User: The target is a cytochrome b5 heme-binding domain-containing protein: QKVSQAWWWAPVVPATWEAEENLLTYTGREDQPIYLAVKGVVFDVTSGKEFYGRGAPYNALTGKDSTRGVAKMSLDPADLTHDTTGLTAKELEALEDIFTKVYKAKYPIVGYTARRILNEDGSPNLDFKPEDQPHFDIKDEF

The starting nanobody is: QVQLQESGGGLVQAGGSLRLSCAASGNPFVRWGMGWYRQAPGKEREFVAAIINRGNTQYADSVKGRFTISRDNAKNTVYLQMNSLKPEDTAVYYCASILVAYWGQGTQVTVSS

Predicted starting complex, target first:
Amino acid sequence: QKVSQAWWWAPVVPATWEAEENLLTYTGREDQPIYLAVKGVVFDVTSGKEFYGRGAPYNALTGKDSTRGVAKMSLDPADLTHDTTGLTAKELEALEDIFTKVYKAKYPIVGYTARRILNEDGSPNLDFKPEDQPHFDIKDEF
Amino acid sequence: QVQLQESGGGLVQAGGSLRLSCAASGNPFVRWGMGWYRQAPGKEREFVAAIINRGNTQYADSVKGRFTISRDNAKNTVYLQMNSLKPEDTAVYYCASILVAYWGQGTQVTVSS
């Protein structure tokens, strides 16, 4: 079966490396953007700086993939990770609801983590599908 | 629809106490992170206190030891007990649902010297 190269060749891979490096950097210091990742999707949460900025209650979620913390409603250091091992069905349901109703609804996607878009060997994850954000899309260019 | 209803503001003498209440309804995630912010005239809105995760609390340095945030989950209500009030605590106090990034209308607290 042929594998489509068009999806892999999209500029997603270069954006992934840049987005992941910027994710590690952008934790709300000074006037920097503020990034966090959920489900391997990197969001620009700068507009929520009162909640995510330095000194703000959710700052601990920034600068990393905080999927587990979001699912568990936890800011414990051990939960500030992408790892969803052992999450209950209710926690996974909460993660999906928060991801959709909060992060995708309120904050623009600026990229994806390598874990989401690549296999462990560095090859394209052919099952990858970008997230749809019609609220932020420019749909009519004419 | 998220709704936040604040109450309990008013005029109080320095050294006095007030208790603010914020009743929350709507999105089931409203209770994950609730907090209080305040804005004095001519200043940016600043963080005061938050209650997140199953009762973990955070406070701004300027209010530690004087203010206490608490939650009654059965009533979906968050409280801010403000003791030892100072004139510099004068501000409009806003309840916030932090996860959803939604603000209440604010309640005025005025502390006279």
């Amino acid at each position: 079966q042929k594998v489509s190269q068009a999806w892999w060749w999209a500029p997603v891979v270069p954006a992934t490396w840049e987005a992941e490096e910027n994710l590690l950097t952008y934790t709300g210091r000074e006037d920097q953007p503020i990034y966090l990742a959920v489900k391997g999707v990197v969001f620009d949460v700068t507009s929520g700086k009162e909640f995510y900025g330095r000194g703000a209650p959710y700052n601990a979620l920034t600068g990393k993939d905080s999927t587990r913390g979001v699912a568990k409603m936890s800011l414990d250091p051990a939960d500030l990770t992408h790892d969803t091992t052992g999450l209950t069905a209710k926690e996974l349901e909460a993660l999906e609801d928060i991801f959709t109703k909060v992060y995708k609804a309120k904050y623009p996607i600026v990229g994806y983590t390598a874990r989401r878009i690549l296999n462990e060997d560095g090859s394209p994850n052919l099952d990858f599908k970008p997230e749809d954000q019609p609220h932020f899309d420019i749909k009519d260019e004419f | 629809q998220v709704q936040l209803q604040e109450s309990g503001g008013g005029l109080v003498q320095a050294g006095g106490s007030l208790r603010l209440s914020c009743a929350a309804s709507g999105n089931p995630f409203v209770r994950w992170g609730m907090g209080w912010y305040r804005q004095a005239p001519g200043k940016e809105r600043e963080f005061v206190a938050a209650i997140i995760n199953r009762g973990n609390t955070q406070y701004a340095d300027s209010v530690k030891g004087r203010f206490t945030i608490s939650r009654d989950n059965a009533k979906n209500t968050v409280y801010l007990q403000m003791n030892s009030l100072k004139p510099e605590d004068t501000a409009v106090y806003y309840c916030a649902s932090i996860l959803v990034a939604y603000w209440g209308q604010g309640t005025q607290v005025t502390v006279s010297s």

Model: All structures and binding effects here are predictions from modelled interfaces, not measurements.

User: Numbering each chain sequentially, what happens on mutating the binder's arginine 54 and isoleucine 98 to phenylalanine?

Model: Arg54, in CDR2, only grazes target Lys72, while Ile98, in CDR3, rests against target Phe51, Pro57 and Tyr58. The variant is predicted to bind more weakly than the starting design, which remains the reference, meaning the best so far. No reliable pose emerges. A rigid ring may fit that patch poorly, but either mutation could be responsible.

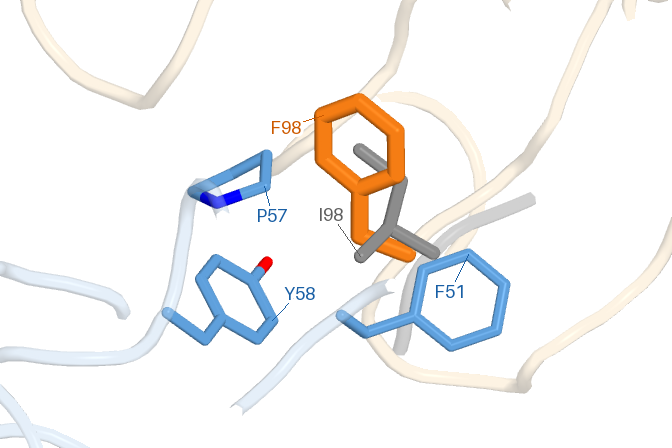
Binder isoleucine 98 to phenylalanine, with the old side chain gray, the new one orange, and target Phe51, Pro57 and Tyr58 blue. The close-ups each come from a single predicted structure, whose polar contacts are dashed; some don't hold up in repeat predictions, and the text doesn't count them.

User: What about leucine 99 to tyrosine?

Model: This CDR3 leucine lies against target Tyr58, Ile98 and Val102. Predicted affinity is far lower. The tyrosine's placement is uncertain, but it may be too large and polar for this hydrophobic spot.

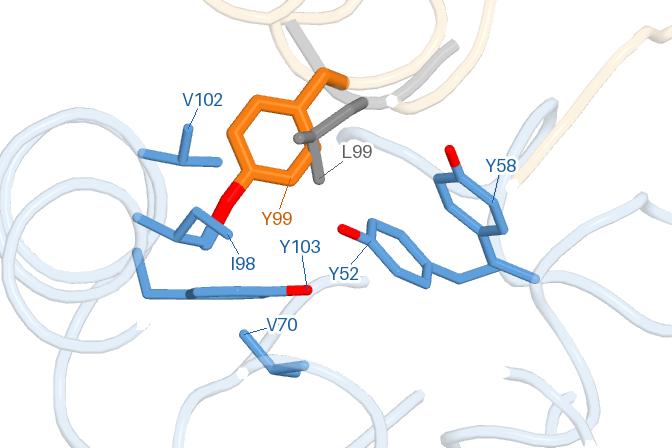
Binder leucine 99 to tyrosine, near target Tyr58, Ile98 and Val102.

User: And phenylalanine 29 to lysine?

Model: Phe29, in CDR1, covers target Met73, Asp97 and Ile98. With lysine, the nanobody is predicted to bind worse and has no dependable pose. Any attraction to target Asp97 apparently fails to repay the lost ring packing.

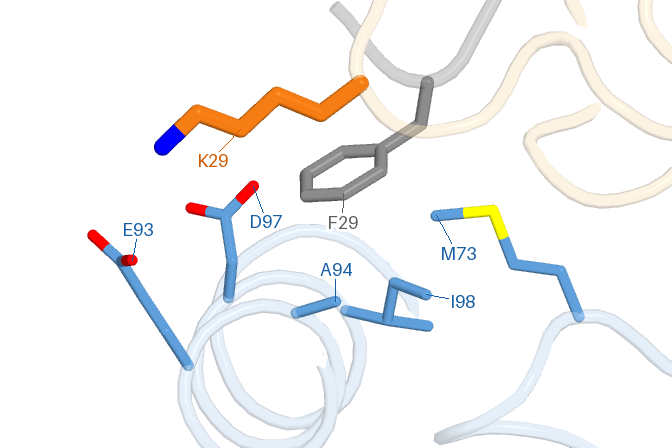
Binder phenylalanine 29 to lysine, near target Met73, Asp97 and Ile98.

User: How does tryptophan 32 to lysine fare with asparagine 53 to glycine?

Model: Trp32, in CDR1, touches target Tyr58 and Met73 and hydrogen-bonds to the latter's backbone. Asn53, in CDR2, brushes target Lys72, Met73 and Ser74. This variant is predicted to bind much more weakly. Its contacts are unresolved, though removing a broad ring and loosening a loop could both contribute.

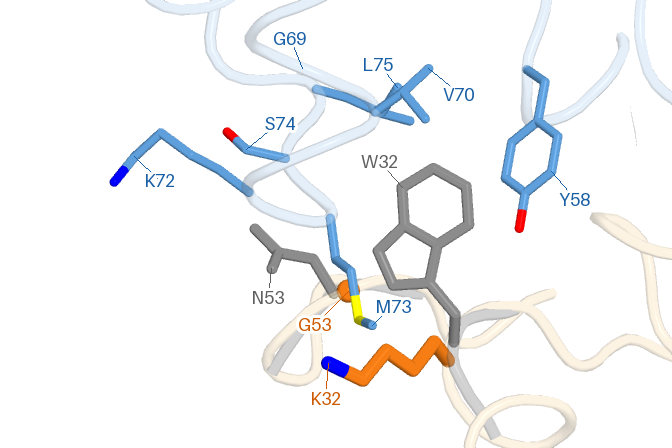
Binder tryptophan 32 to lysine and asparagine 53 to glycine, overlaid on the reference pose near target Tyr58, Lys72 and Met73.

User: What of phenylalanine 29 to tyrosine with isoleucine 52 to threonine?

Model: Phe29 meets target Met73, Asp97 and Ile98, and Ile52, in CDR2, meets target Leu75. Predicted affinity is much lower, with no trustworthy pose. Small, polar threonine may cover the leucine poorly, but this trial cannot separate the mutations.

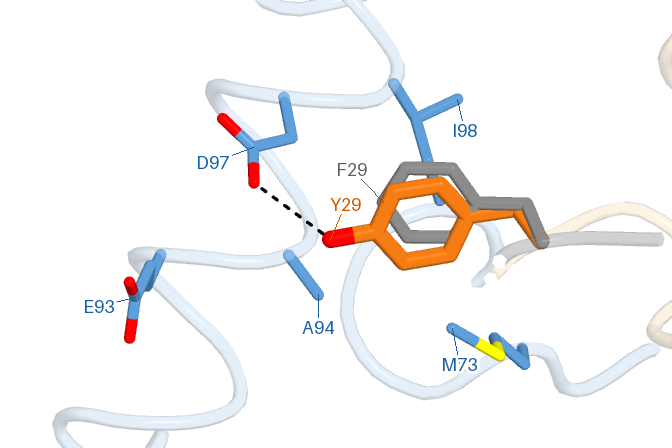
Binder phenylalanine 29 to tyrosine, near target Met73, Asp97 and Ile98.

User: And alanine 50 to lysine?

Model: Ala50, in CDR2, sits against target Pro57. The mutant is predicted to bind far worse. It cannot be placed reliably, but a long, charged side chain probably lacks room where a methyl group fits.

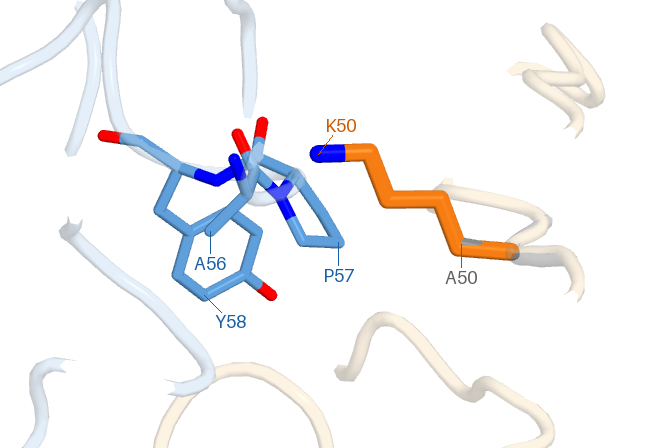
Binder alanine 50 to lysine, overlaid on the reference pose near target Ala56, Pro57 and Tyr58.

User: What about asparagine 53 to isoleucine with leucine 99 to lysine?

Model: Asn53 skims the target around Met73, while Leu99 nestles against target Tyr58, Ile98 and Val102. The pair gives far lower predicted affinity and no settled pose. Burying a charge among hydrophobic residues is a plausible cause, although the mutation at 53 may also matter.

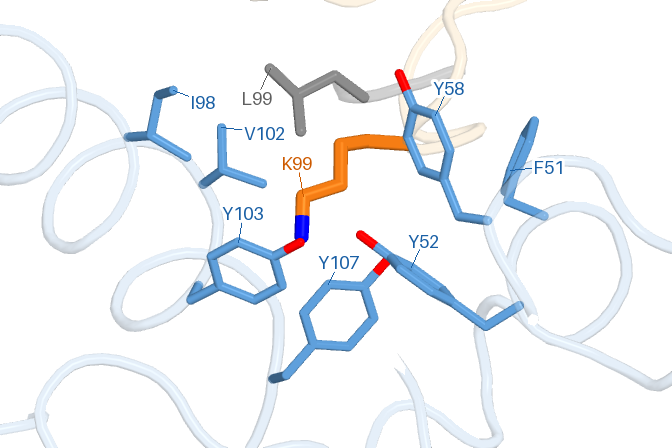
Binder leucine 99 to lysine, overlaid on the reference pose near target Tyr58, Ile98 and Val102.

User: How about tryptophan 32 to lysine with alanine 101 to glutamate?

Model: Trp32 engages target Tyr58 and Met73, and Ala101, in CDR3, touches only target Phe51. This design is predicted to bind more tightly and becomes the reference. Glu101 still touches Phe51, reaches target Val102, hydrogen-bonds to target Tyr52 and Tyr107, and forms a salt bridge and a backbone hydrogen bond with target Lys106. Lys32 keeps only packing against Met73, and binder Phe29, Tyr37 and Leu99 lose some contact. The carboxylate's new partners probably outweigh those losses.

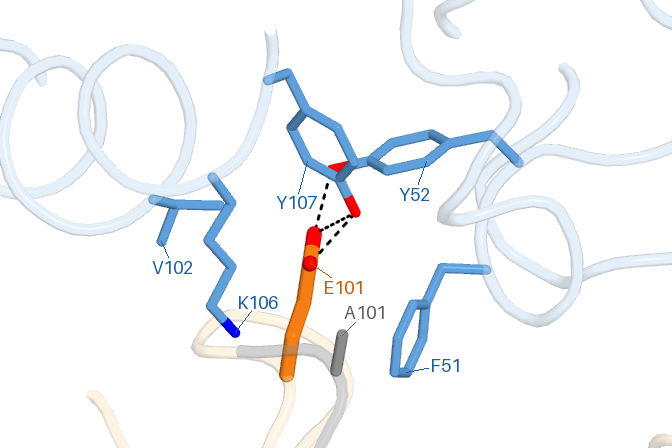
Binder alanine 101 to glutamate, near target Tyr52, Lys106 and Tyr107.

User: What happens with glutamate 101 back to alanine?

Model: Glu101 bonds with target Tyr52, Lys106 and Tyr107. Without it, the binder is predicted to bind much more weakly, and its pose is uncertain. Since Lys32 remains, this points to the glutamate as the source of the preceding gain.

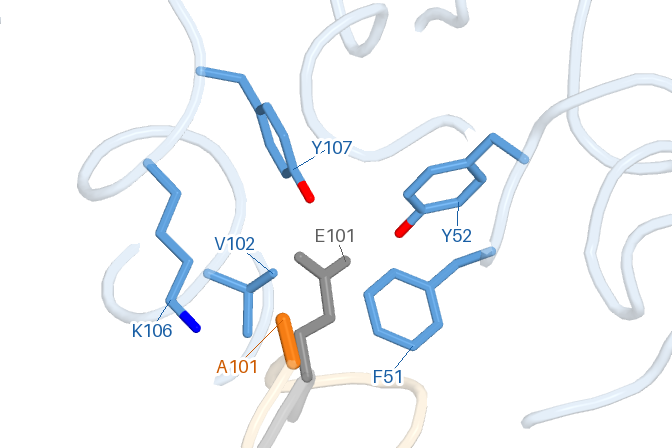
Binder glutamate 101 to alanine, near target Tyr52, Lys106 and Tyr107.

User: And phenylalanine 29 to isoleucine with glutamate 101 to glycine?

Model: Phe29 now lies on target Met73, Ala94 and Asp97, while Glu101 holds its polar network around target Lys106. Predicted affinity is far lower. No clear pose emerges, but losing the carboxylate could suffice, as the alanine trial suggests. The isoleucine's own effect is unknown.

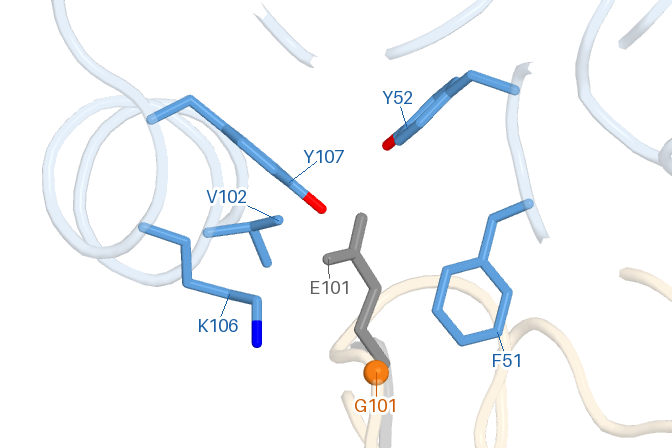
Binder glutamate 101 to glycine, near target Tyr52, Lys106 and Tyr107.

User: What about isoleucine 52 to glutamine with isoleucine 98 to alanine?

Model: Binder Ile52 touches target Leu75, and binder Ile98 covers target Phe51, Pro57 and Tyr58. The result is predicted to bind much worse. Its contacts are uncertain, but one mutation adds polarity and the other removes bulk, so both may weaken hydrophobic packing.

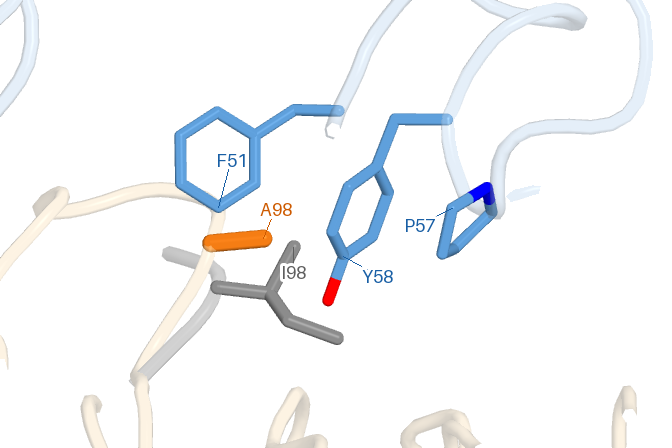
Binder isoleucine 98 to alanine, near target Phe51, Pro57 and Tyr58.

User: What of phenylalanine 29 to tyrosine with isoleucine 52 to phenylalanine?

Model: Phe29 contacts target Met73, Ala94 and Asp97, while Ile52 reaches only target Leu75. Predicted affinity is much higher, and both mutations enter the reference. Tyr29 hydrogen-bonds to Asp97, and Phe52 spans target Pro57, Tyr58 and Leu75, although binder Ala50 and Gln58 lose their hold on Pro57. The hydroxyl and the broader ring may both help, but neither is tested alone. Tyr29 also appears in the unfavorable threonine variant, so its presence is no guarantee.

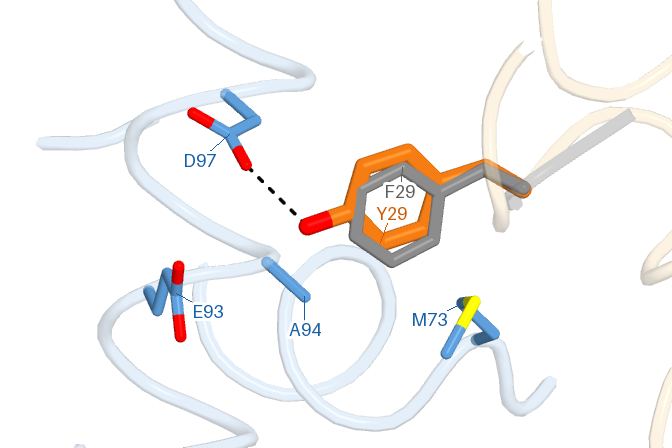
Binder phenylalanine 29 to tyrosine, near target Met73, Ala94 and Asp97.

User: And leucine 99 to isoleucine?

Model: Leu99 now sits among target Tyr58, Met73 and Ile98. The isoleucine version is predicted to bind better and becomes the reference. It touches the same residues. Elsewhere, binder Gln58 regains target Pro57 and the Glu101 salt bridge to target Lys106 re-forms, while binder Asn53 leaves Met73. The different branching may subtly reseat the loop, since the local contacts do not explain the gain.

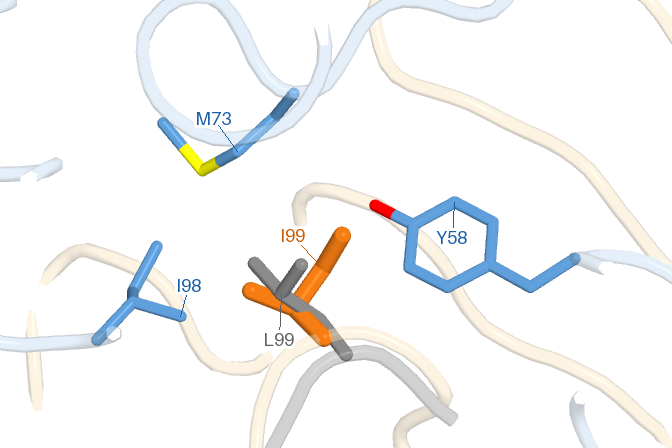
Binder leucine 99 to isoleucine, near target Tyr58, Met73 and Ile98.

User: How about tyrosine 29 to lysine with serine 97 to leucine?

Model: Tyr29 lies against target Met73, Ala94 and Asp97, hydrogen-bonding to the last. Ser97, in CDR3, hardly reaches target Phe51. This variant is predicted to bind far more weakly, without a credible pose. Losing the ring probably hurts, as with lysine here earlier, and leucine may crowd CDR3.

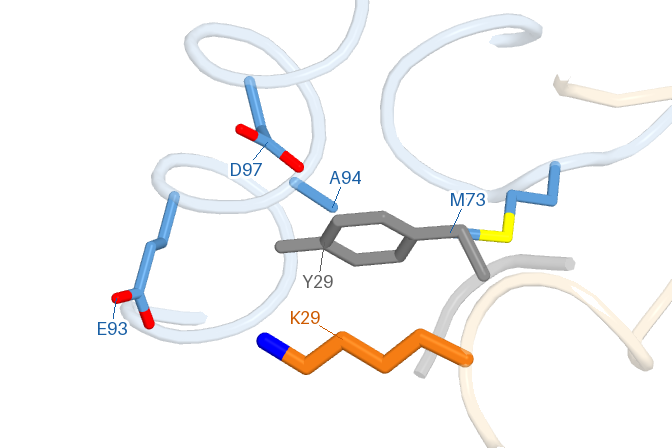
Binder tyrosine 29 to lysine, near target Met73, Ala94 and Asp97.

User: And serine 97 to valine?

Model: Ser97 has just that glancing contact with target Phe51. Predicted affinity is much lower. Valine makes no lasting target contact. Binder Tyr29 and Arg45 lose packing against target Asp97 and Glu50 respectively, binder Tyr37 gains target Phe51, and binder Gln58 moves its hydrogen bond from the backbone of target Pro57 to that of Ala56. An indirect shift is plausible, but these changes do not clearly explain so large a loss.

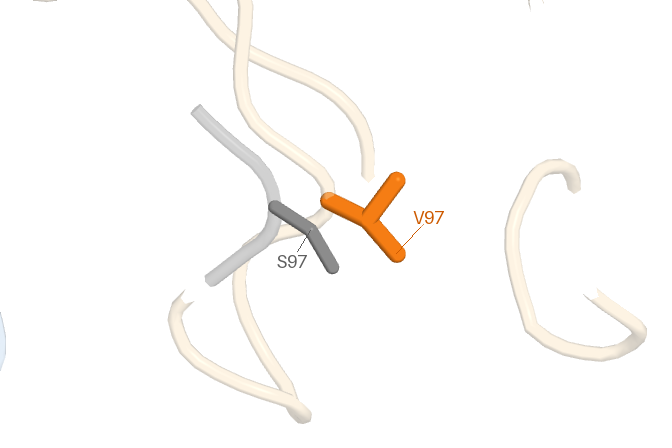
Binder serine 97 to valine, with no target residue close enough to draw.

User: Which design comes out best overall?

Model: It carries phenylalanine 29 to tyrosine, tryptophan 32 to lysine, isoleucine 52 to phenylalanine, leucine 99 to isoleucine and alanine 101 to glutamate. It has a confidently modelled interface and is predicted to bind far more tightly than the start: QVQLQESGGGLVQAGGSLRLSCAASGNPYVRKGMGWYRQAPGKEREFVAAIFNRGNTQYADSVKGRFTISRDNAKNTVYLQMNSLKPEDTAVYYCASIIVEYWGQGTQVTVSS

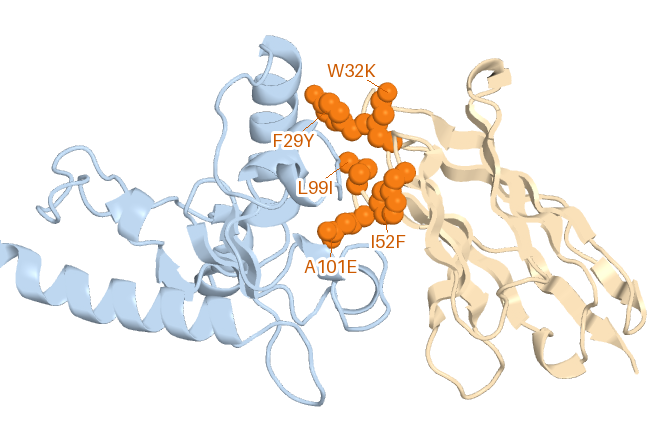
The whole final complex, with the target pale blue, the binder pale orange and the mutated side chains as orange spheres.

User: What does this target want from a binder?

Model: The predictions favor glutamate at binder position 101, facing target Tyr52, Lys106 and Tyr107. They favor isoleucine at 98 and 99, on the hydrophobic surface around target Tyr58. They also favor, as a pair, tyrosine at 29 bonding to target Asp97 and phenylalanine at 52 covering target Pro57, Tyr58 and Leu75.

The modelled framework contacts, though never mutated, look worth keeping: binder Tyr37, Arg45 and Trp103 surround target Glu50, binder Glu44 pairs with target Lys49, and binder Phe47 rests on target Pro57.

On the binder, the predictions disfavor lysine at 29 or 50, tyrosine at 99, valine in place of Ser97, and loss of the carboxylate at 101. Paired mutations also argue, less firmly, against polar residues at 52, lysine at 99, and a much larger or smaller side chain at 98.